# Designing an antibody Fv against a flavodoxin-like protein

The target is a flavodoxin-like domain-containing protein from Alteromonadaceae.

Target sequence (residues named without a prefix): MSKVGIFVGSVYGNAQHVAEQVQELLNGKQVVSEIYDDPSVDDFKRSDGYIFISSTTGQGDIPPNLEFFVSDLKDMFPLMDQKPFAVIGLGDSSYCDSYCGAGEQLHELLLELQGKPVADMLKIDACETLEPEKEALAYIEPIADEFA

Starting Fv (heavy chain H: and light chain L:, each numbered sequentially): VH: EVKLHQSGAELVNPGASVKISCKAPGYKSAFINIEWVKQRPGHGLEWIGEINQWLRKTNYNEKFKDKATFTADTSSNTAYMQLSSLTSDDSAVYYCAKEIFDYWGQGTTVTVSS VL: DIELTQSPSSMYASLGERVTITCKASQDISGYFNWFQQKPGKSPKTLIYHASKLFDGVPSRFSGSGSGQDYSLIISSLEFEDMGIYYCLQYYKGSATFGGGTKLELK

A model of the two together, with the target as the first chain:
């Protein structure tokens, strides 16, 4: 059974909200998915496709809920064998720093693990929208078949 | 440098209401999350709650849920906190903050006359 | 409700001294934890975020450590400009709580 893991890095619940909307879209296309907000390496290994949705905290950092998970991925280095992935970064360019730095780090890690990016990383900027879920859905809809 | 600008000091009567503004130097929608904090002299910092503009949600500390009301005006890039039924215990400096308290306003002093 | 017990409430220290301030949470907060410094008449300023990460522009003599329920702020060698009030903050899962504060004064 093919299953997409939706891996969420969130502090204020924004990435979690986007993940829930993406899962609803995937359900409508009959693509099975599970949302992980406290993932393990076993959750990663069990997935057949990957959607990472993360806000950025601090100075371009991955949110705390993903710190152990990312460290474990770097240590155990479970190869993805060209399984499909996509990354959605949330940020706010008004700070003029690495506003999607968490998403960028996750995307690079998945490339190092030999995943297959099915699209360029999406950067959702708070300076540009109040409805990040609409941008995420527009991004995922045309690539949903890559995860089926 | 990101700065939050708050409205000026308020001297108010017991039982009245006051509305404090917090404006971010932003372009189109600078407010994803705004936190509100109270500081009485000698009492430290207290979290009042937050407003999340993307989720259109407010989240109040239980202690303040009957005292504070958060709103926002996206066209003017301004968040508001209204304090109601003021007593002397409400005399404090009130701050807005964003990005998990990484950026703070200058504070608004509210003095409730006795 | 998650409580933070910050210790000590006040202390005196000499220039060059190592200073340690502690904060204990009433439950595991998984590193959702920041430290702040506040000078008289000023807004708080972030020193440490994510329990141990140094905020931009903060001197390297400041460090943070801890996990679970127990967190510490360390000033390796106290300088005159470090006088002020220090606060811890937890922001675990939709709530926030500040510690009671630590007033740091020159001995």
């Amino acid at each position: 059974m093919s299953k997409v893991g939706i891996f969420v890095g969130s502090v204020y619940g924004n990435a979690q909200h986007v993940a829930e909307q993406v899962q609803e879209l995937l359900n409508g296309k009959q693509v099975v998915s599970e949302i992980y907000d406290d993932p393990s390496v076993d959750d990663f290994k069990r997935s057949d496709g990957y959607i990472f949705i993360s806000s950025t905290t601090g100075q371009g950092d991955i949110p705390p809920n993903l710190e152990f998970f990312v460290s474990d991925l770097k240590d155990m280095f479970p190869l993805m064998d060209q399984k499909p992935f996509a990354v959605i970064g949330l940020g706010d360019s008004s700070y003029c720093d690495s506003y999607c730095g968490a998403g960028e780090q996750l995307h690079e890690l998945l490339l190092e693990l030999q995943g297959k990016p099915v699209a360029d990383m999406l950067k959702i900027d708070a300076c540009e929208t109040l409805e990040p879920e609409k941008e995420a859905l527009a991004y995922i809809e045309p690539i949903a078949d890559e995860f089926a | 440098e990101v700065k939050l600008h708050q409205s000026g000091a308020e001297l108010v009567n017991p039982g009245a209401s006051v509305k404090i503004s917090c404006k971010a130097p932003g372009y189109k929608s600078a407010f994803i999350n705004i936190e509100w904090v109270k500081q009485r002299p000698g009492h430290g910092l207290e979290w009042i709650g937050e407003i999340n503009q993307w989720l259109r949600k407010t989240n109040y500390n239980e202690k303040f849920k009957d005292k504070a009301t958060f709103t926002a005006d996206t066209s003017s890039n301004t968040a508001y906190m209204q304090l109601s039924s003021l007593t002397s215990d409400d005399s404090a400096v009130y701050y807005c903050a964003k990005e998990i308290f990484d950026y703070w306003g200058q504070g608004t002093t509210v003095t409730v006359s006795s | 409700d998650i409580e933070l017990t910050q210790s000590p409430s006040s202390m005196y220290a000499s220039l060059g001294e190592r200073v340690t301030i502690t904060c204990k949470a009433s439950q595991d907060i998984s590193g959702y934890f920041n430290w702040f410094q506040q000078k008289p008449g000023k807004s708080p300023k972030t020193l440490i975020y994510h329990a141990s990460k140094l905020f931009d522009g903060v001197p390297s003599r400041f460090s943070g450590s801890g996990s679970g329920q127990d967190y510490s702020l360390i000033i390796s060698s106290l300088e005159f400009e470090d006088m002020g009030i220090y606060y811890c903050l937890q922001y675990y899962k939709g709530s926030a709580t500040f510690g009671g504060g630590t007033k740091l004064e020159l001995k």

All structures and effects of sequence changes described here are computed predictions, not measurements.

## The heavy-chain loops and the light chain's CDR-L2 region

Trial 1 is H:S29E + H:Y103K. H:Ser29 in CDR-H1 grazes Cys127, and H:Tyr103 in CDR-H3 rests on Tyr95. Would predicted binding be better or worse?

Result: Neither, it should be similar, so the starting design remains the reference, the best design so far. Glutamate still only grazes Cys127, and lysine keeps the Tyr95 contact, perhaps through its long hydrocarbon stem.

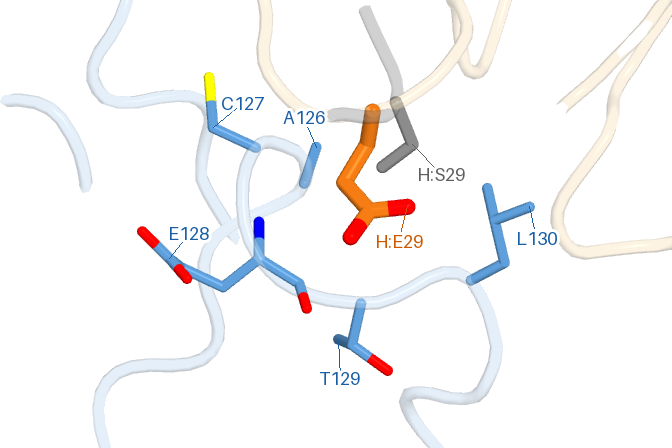
H:S29E near Cys127 and Glu128, with the old side chain gray, the new one orange and target residues blue. Dashes in these pictures mark polar contacts in a single prediction; the text counts only contacts that most of the models share.

Trial 2 is H:S29N + L:F55E, replacing the same serine and a CDR-L2 ring that lies against Gln59. True or false: this would cost some binding.

Result: False; binding is predicted to hold, and the reference stays. Asparagine touches Cys127 and Leu130 and hydrogen-bonds to the Cys127 backbone, while glutamate bonds to Gln59. These bonds may only repay the cost of displacing water.

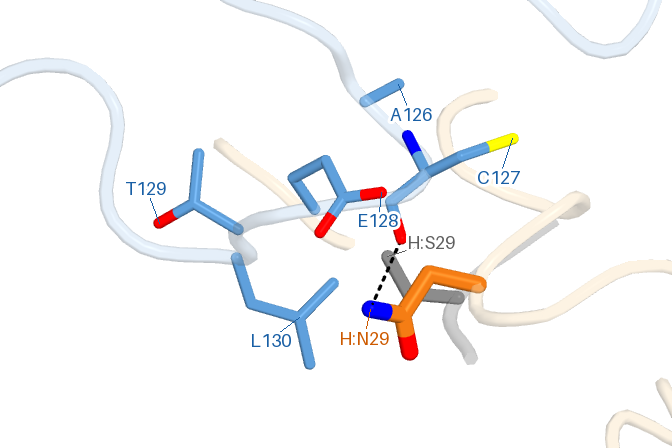
H:S29N beside Cys127 and Leu130.

Trial 3 is H:L55N + L:H50Y. H:Leu55 in CDR-H2 touches His17; L:His50 in CDR-L2 hydrogen-bonds to Thr57 and Glu67 and leans on Pro63 and Pro64. Does the pair weaken or strengthen the grip?

Result: It weakens the modelled grip and is dropped. Asparagine keeps His17 and bonds to the Tyr12 backbone. Tyrosine keeps Thr57 and Pro64 but trades Glu67 and Pro63 for Val11 and Asp61, while H:Glu99 leaves Tyr95. The larger ring may shift the fit, though either substitution could be responsible.

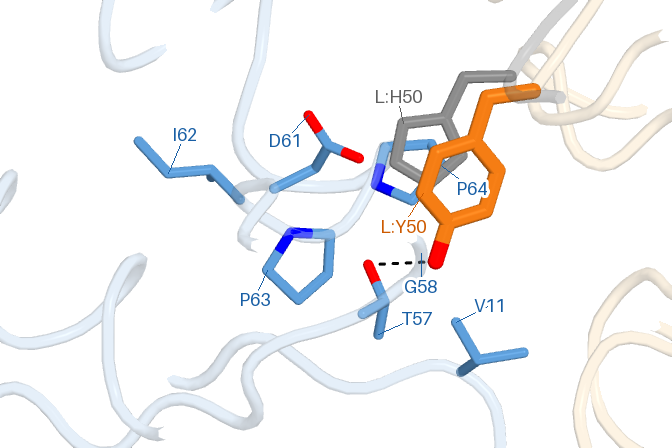
L:H50Y among Val11, Thr57, Asp61 and Pro64.

Trial 4 is H:W54N + L:Y49G. H:Trp54 in CDR-H2 covers Asn14, Leu90, Ile124, Ala126, Leu130 and Pro132 and bonds to the Thr129 backbone. Framework residue L:Tyr49 lies along Gly58, Gln59 and Asp61, bonding to the last. Does the binder become less sticky?

Result: Yes, far less sticky by prediction, and the pair is discarded. The variant cannot be placed reliably on the target. Removing both aromatic rings probably sacrifices too much buried surface.

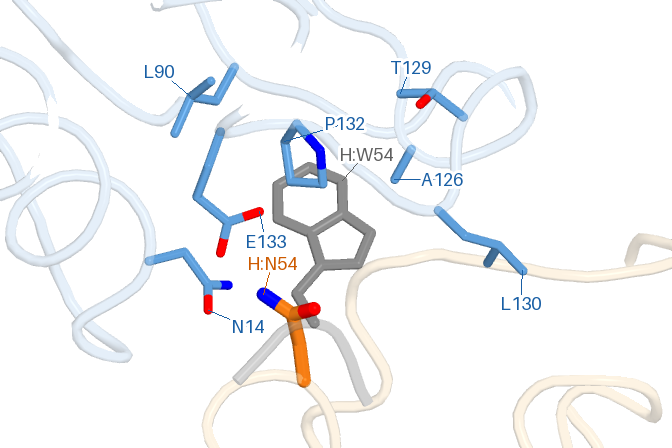
H:W54N with Asn14, Leu90, Ala126 and Pro132.

## CDR-H1, CDR-L1 and their surroundings

Trial 5 is H:N33Q, lengthening a CDR-H1 amide that sits against Tyr12. Would the binder bind better or worse?

Result: Better, according to the prediction, and this becomes the reference. Glutamine still touches Tyr12. Elsewhere, H:Pro25 reaches Tyr95, H:Lys28 meets Leu130 and H:Ser29 bonds to Asp92, while H:Ile32 leaves Ala126 and H:Trp54 leaves Leu90 and Ala126. The extra methylene seems to act by reseating the loop.

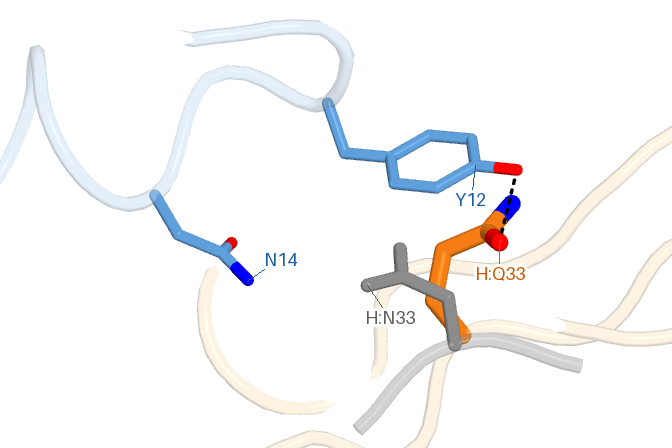
H:N33Q next to Tyr12 and Asn14.

Trial 6 is L:G31L, at a CDR-L1 glycine with no lasting target contact. True or false: some binding would be lost.

Result: True, predicted binding falls, and the reference stands. Leucine reaches Phe68, but the contacts just gained by H:Pro25, H:Lys28 and H:Ser29 vanish, and H:Trp54 returns to Leu90 and Ala126. A local hydrophobic gain may be outweighed by distant rearrangement.

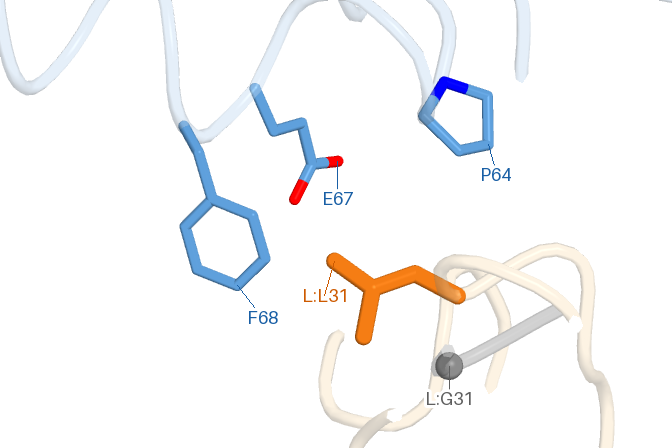
L:G31L facing Pro64, Glu67 and Phe68.

Trial 7 is H:K28F + H:E35Y, both in CDR-H1. H:Lys28 lies against Leu130, and H:Glu35 just brushes Tyr12. Is the grip weakened or strengthened?

Result: Greatly weakened, in the prediction, so neither is kept. No dependable arrangement of the complex emerges, leaving no contacts to explain why. One or both bulky rings may disturb the loop.

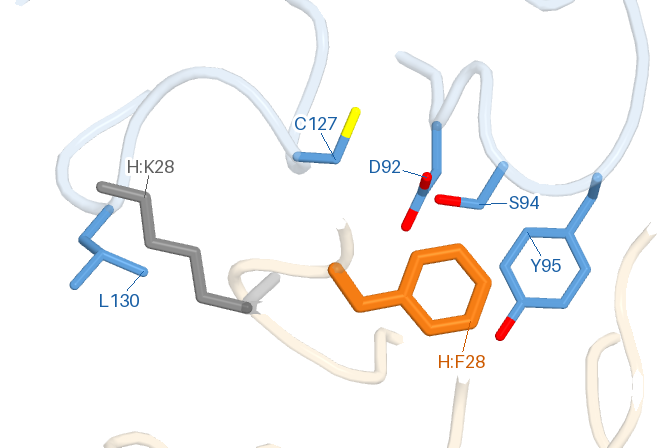
H:K28F overlaid on the reference pose, near Asp92, Tyr95 and Leu130.

Trial 8 is H:Q53A + L:G31L. Neither H:Gln53 in CDR-H2 nor L:Gly31 touches the target consistently. Does this variant become less sticky?

Result: No, it is predicted to be stickier, and both substitutions enter the reference. Leucine settles against Glu67 and Phe68, while alanine stays out of steady contact. Only H:Q53A distinguishes this from trial 6, so it helps when the leucine is present. Contacts do not show how; an effect on neighbouring H:Trp54 is possible.

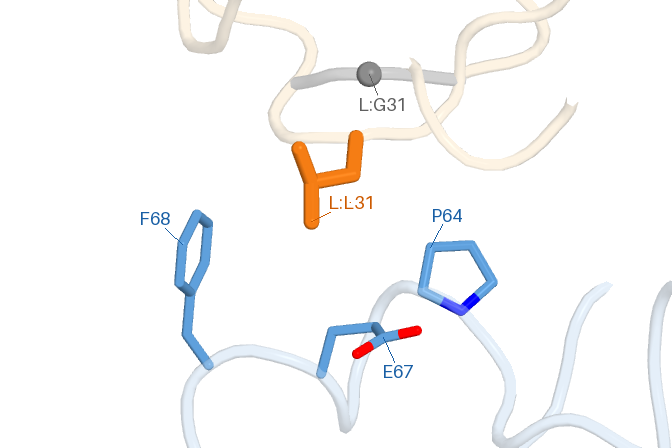
L:G31L alongside Glu67 and Phe68.

Trial 9 is H:K28L + H:A30R. H:Lys28 touches Glu128 and Leu130. H:Ala30 nestles among Ala126, Leu130 and Pro132, sharing a backbone hydrogen bond with Ala126. Would binding be better or worse?

Result: Far worse, as modelled, and the reference is unchanged. Leucine finds no steady partner, arginine holds only a bond to the Leu130 backbone, and H:Ser29 loses Asp92. Arginine is plausibly too large for this snug site, although losing the lysine may also matter.

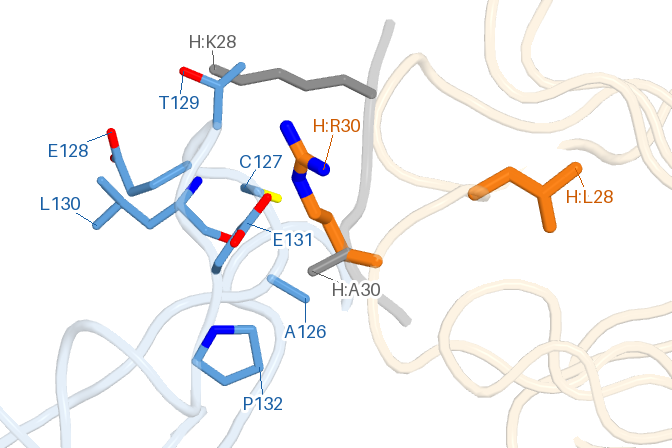
H:K28L + H:A30R near Ala126, Glu128, Leu130 and Pro132.

## CDR-H3 and the patches around Ala126 and Phe68

Trial 10 is H:I100V. In CDR-H3, H:Ile100 contacts Val11, Tyr12 and Thr57, and its backbone bonds to Tyr12. True or false: shortening it would cost binding.

Result: False; computed binding is about equal, and the reference keeps isoleucine. Valine gives up Thr57 but preserves the rest, suggesting that Val11 and Tyr12 are the more important partners here.

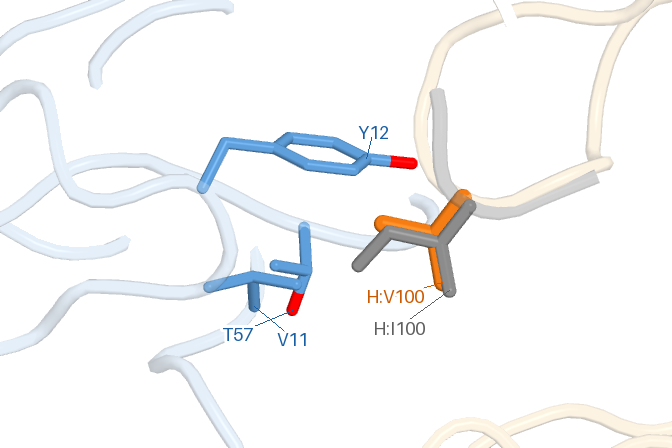
H:I100V with Val11, Tyr12 and Thr57.

Trial 11 is H:A30S + L:L31G, changing the alanine tucked against Ala126 and the leucine on Glu67 and Phe68. Does this weaken or strengthen the grip?

Result: It weakens the predicted grip and is set aside. Serine retains the backbone bond and adds bonds to the backbones of Ala126 and Thr129. Glycine abandons Glu67 and Phe68, which looks the likelier cause, though this pair alone cannot establish it.

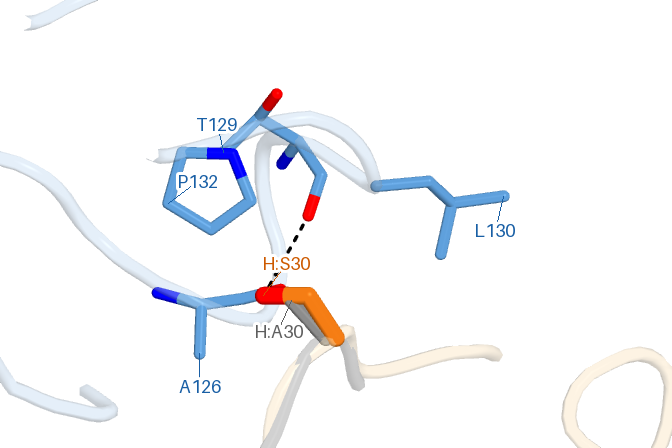
H:A30S among Ala126, Thr129, Leu130 and Pro132.

Trial 12 is H:Y103F + L:L31T. H:Tyr103 rests on Tyr95 and bonds to its backbone; L:Leu31 covers Glu67 and Phe68. Does the binder become less sticky?

Result: No, it is expected to be about equally sticky, and the reference stays. Phenylalanine keeps the ring contact without the bond. Threonine loses Phe68 but bonds to Glu67, and L:Tyr32 gains a bond to the Asn65 backbone, so polar gains may offset the losses.

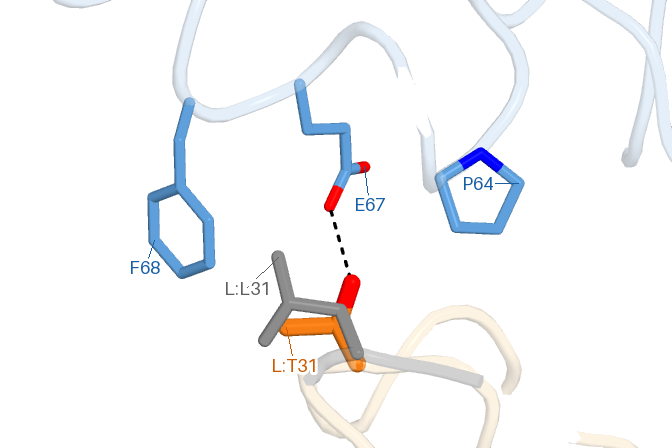
L:L31T near Pro64, Glu67 and Phe68.

Trial 13 is H:F31R + L:F55I. H:Phe31 in CDR-H1 sits among Asn14, Leu90, Ala126 and Pro132, while L:Phe55 meets Gln59. Would the variant bind better or worse?

Result: Much worse, the prediction says, and it is dropped. Arginine retains only Ala126, isoleucine scarcely reaches Gln59, and H:Ala30 loses its packing against Ala126 and Pro132. A charge probably suits this largely nonpolar patch poorly, but the two effects are not separated.

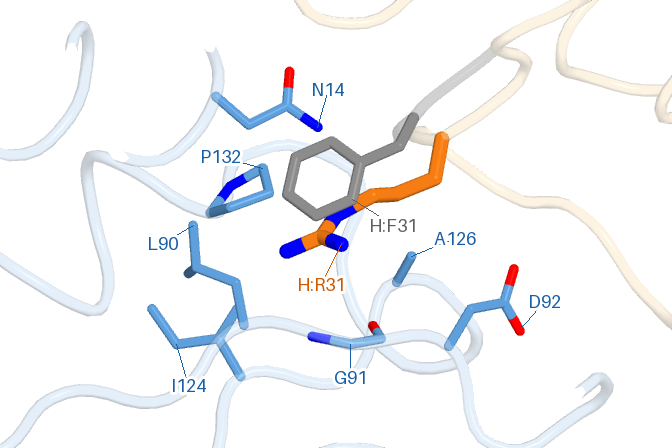
H:F31R with Asn14, Leu90, Ala126 and Pro132.

Trial 14 is H:K57E + L:L31I. H:Lys57 in CDR-H2 has no regular target partner, and L:Leu31 touches Glu67 and Phe68. Is the grip weakened or strengthened?

Result: Strengthened, as computed, making this the reference. Isoleucine adds Pro64 to Glu67 and Phe68, while glutamate makes no steady contact. Branching nearer the backbone may fit better, but neither substitution can take sole credit.

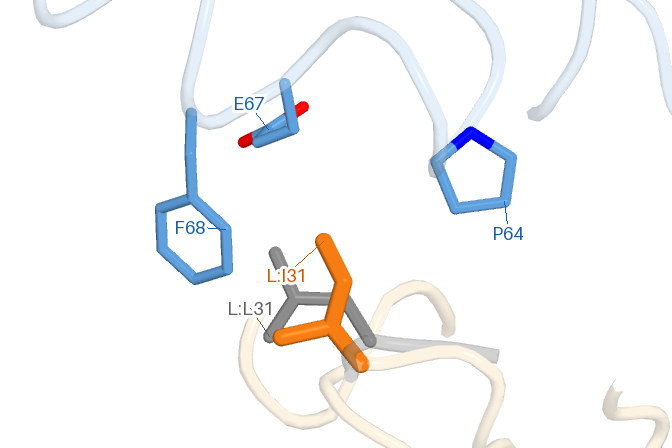
L:L31I beside Pro64, Glu67 and Phe68.

Trial 15 is H:A30S alone, at the alanine against Ala126, Leu130 and Pro132. True or false: this would cost some binding.

Result: False; predicted binding is retained, and the reference keeps alanine. Serine again bonds to the Ala126 and Thr129 backbones, without net benefit. Either small side chain seems acceptable, which points to L:L31G as the trouble in trial 11, albeit in a slightly different background.

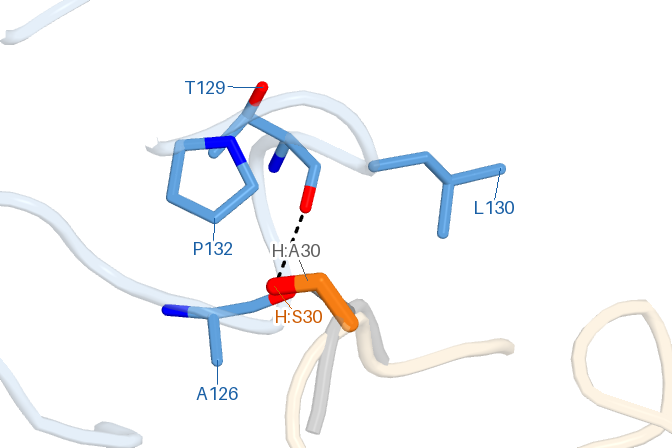
H:A30S next to Ala126 and Thr129.

Trial 16 is H:K98Y + L:S30Y. H:Lys98 in CDR-H3 lies against Tyr95, and L:Ser30 in CDR-L1 skims Phe68. Does the binder become less sticky?

Result: Yes, less sticky in the prediction, and the pair is not kept. H:Tyr98 still touches Tyr95, but H:Glu99 loses that contact, and L:Tyr30 finds no stable partner. Crowding around Tyr95 is one possible cause.

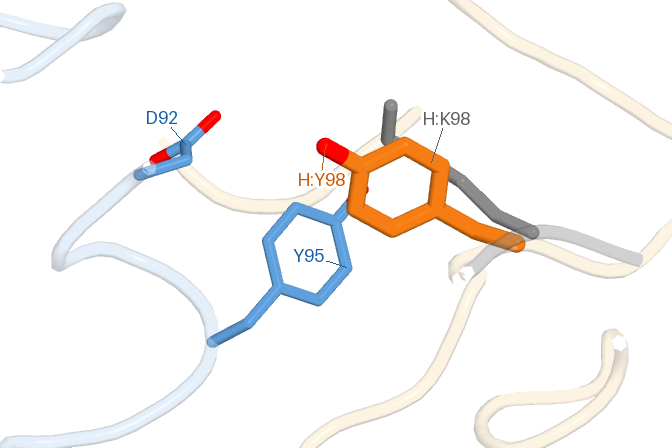
H:K98Y near Asp92 and Tyr95.

## The whole interface

The best design comes from trial 14. It carries H:N33Q + H:Q53A + H:K57E + L:G31I and is predicted to bind far better than the start, with a confidently modelled interface.

Final sequence: VH: EVKLHQSGAELVNPGASVKISCKAPGYKSAFIQIEWVKQRPGHGLEWIGEINAWLRETNYNEKFKDKATFTADTSSNTAYMQLSSLTSDDSAVYYCAKEIFDYWGQGTTVTVSS VL: DIELTQSPSSMYASLGERVTITCKASQDISIYFNWFQQKPGKSPKTLIYHASKLFDGVPSRFSGSGSGQDYSLIISSLEFEDMGIYYCLQYYKGSATFGGGTKLELK

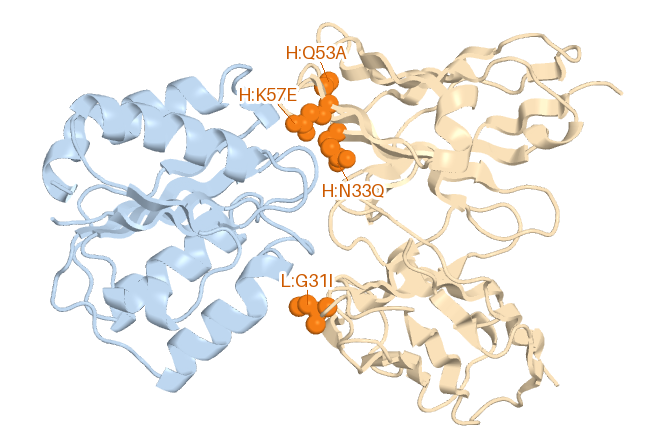
The final complex, with the target pale blue, the binder pale orange and side chains that differ from the start as orange spheres.

On the heavy chain, the predictions favor a closely seated CDR-H1: small H:Ala30 or serine against Ala126, nonpolar H:Phe31 near Leu90 and Pro132, and H:Gln33 on Tyr12. Aromatic H:Trp54 covers Asn14 and His17, and branched H:Ile100 or valine meets Val11 and Tyr12. H:Lys98, H:Glu99 and H:Tyr103 surround Tyr95, with the last position appearing tolerant of phenylalanine or lysine.

On the light chain, they favor keeping L:Tyr49 and L:His50 hydrogen-bonded to Asp61 and Thr57, and positive L:Lys53 paired with Asp61 and Glu67. With H:Ala53 present, position L:31 is well served by isoleucine, leucine or threonine reaching toward Glu67.

Largely on the evidence of paired substitutions, the predictions argue against stripping the interface's aromatic rings at H:54 and L:49, placing arginine at H:30 or H:31, and adding bulky rings at H:28, H:35, H:98, L:30 or L:50. Extra hydrogen bonds alone are no reason to expect tighter binding.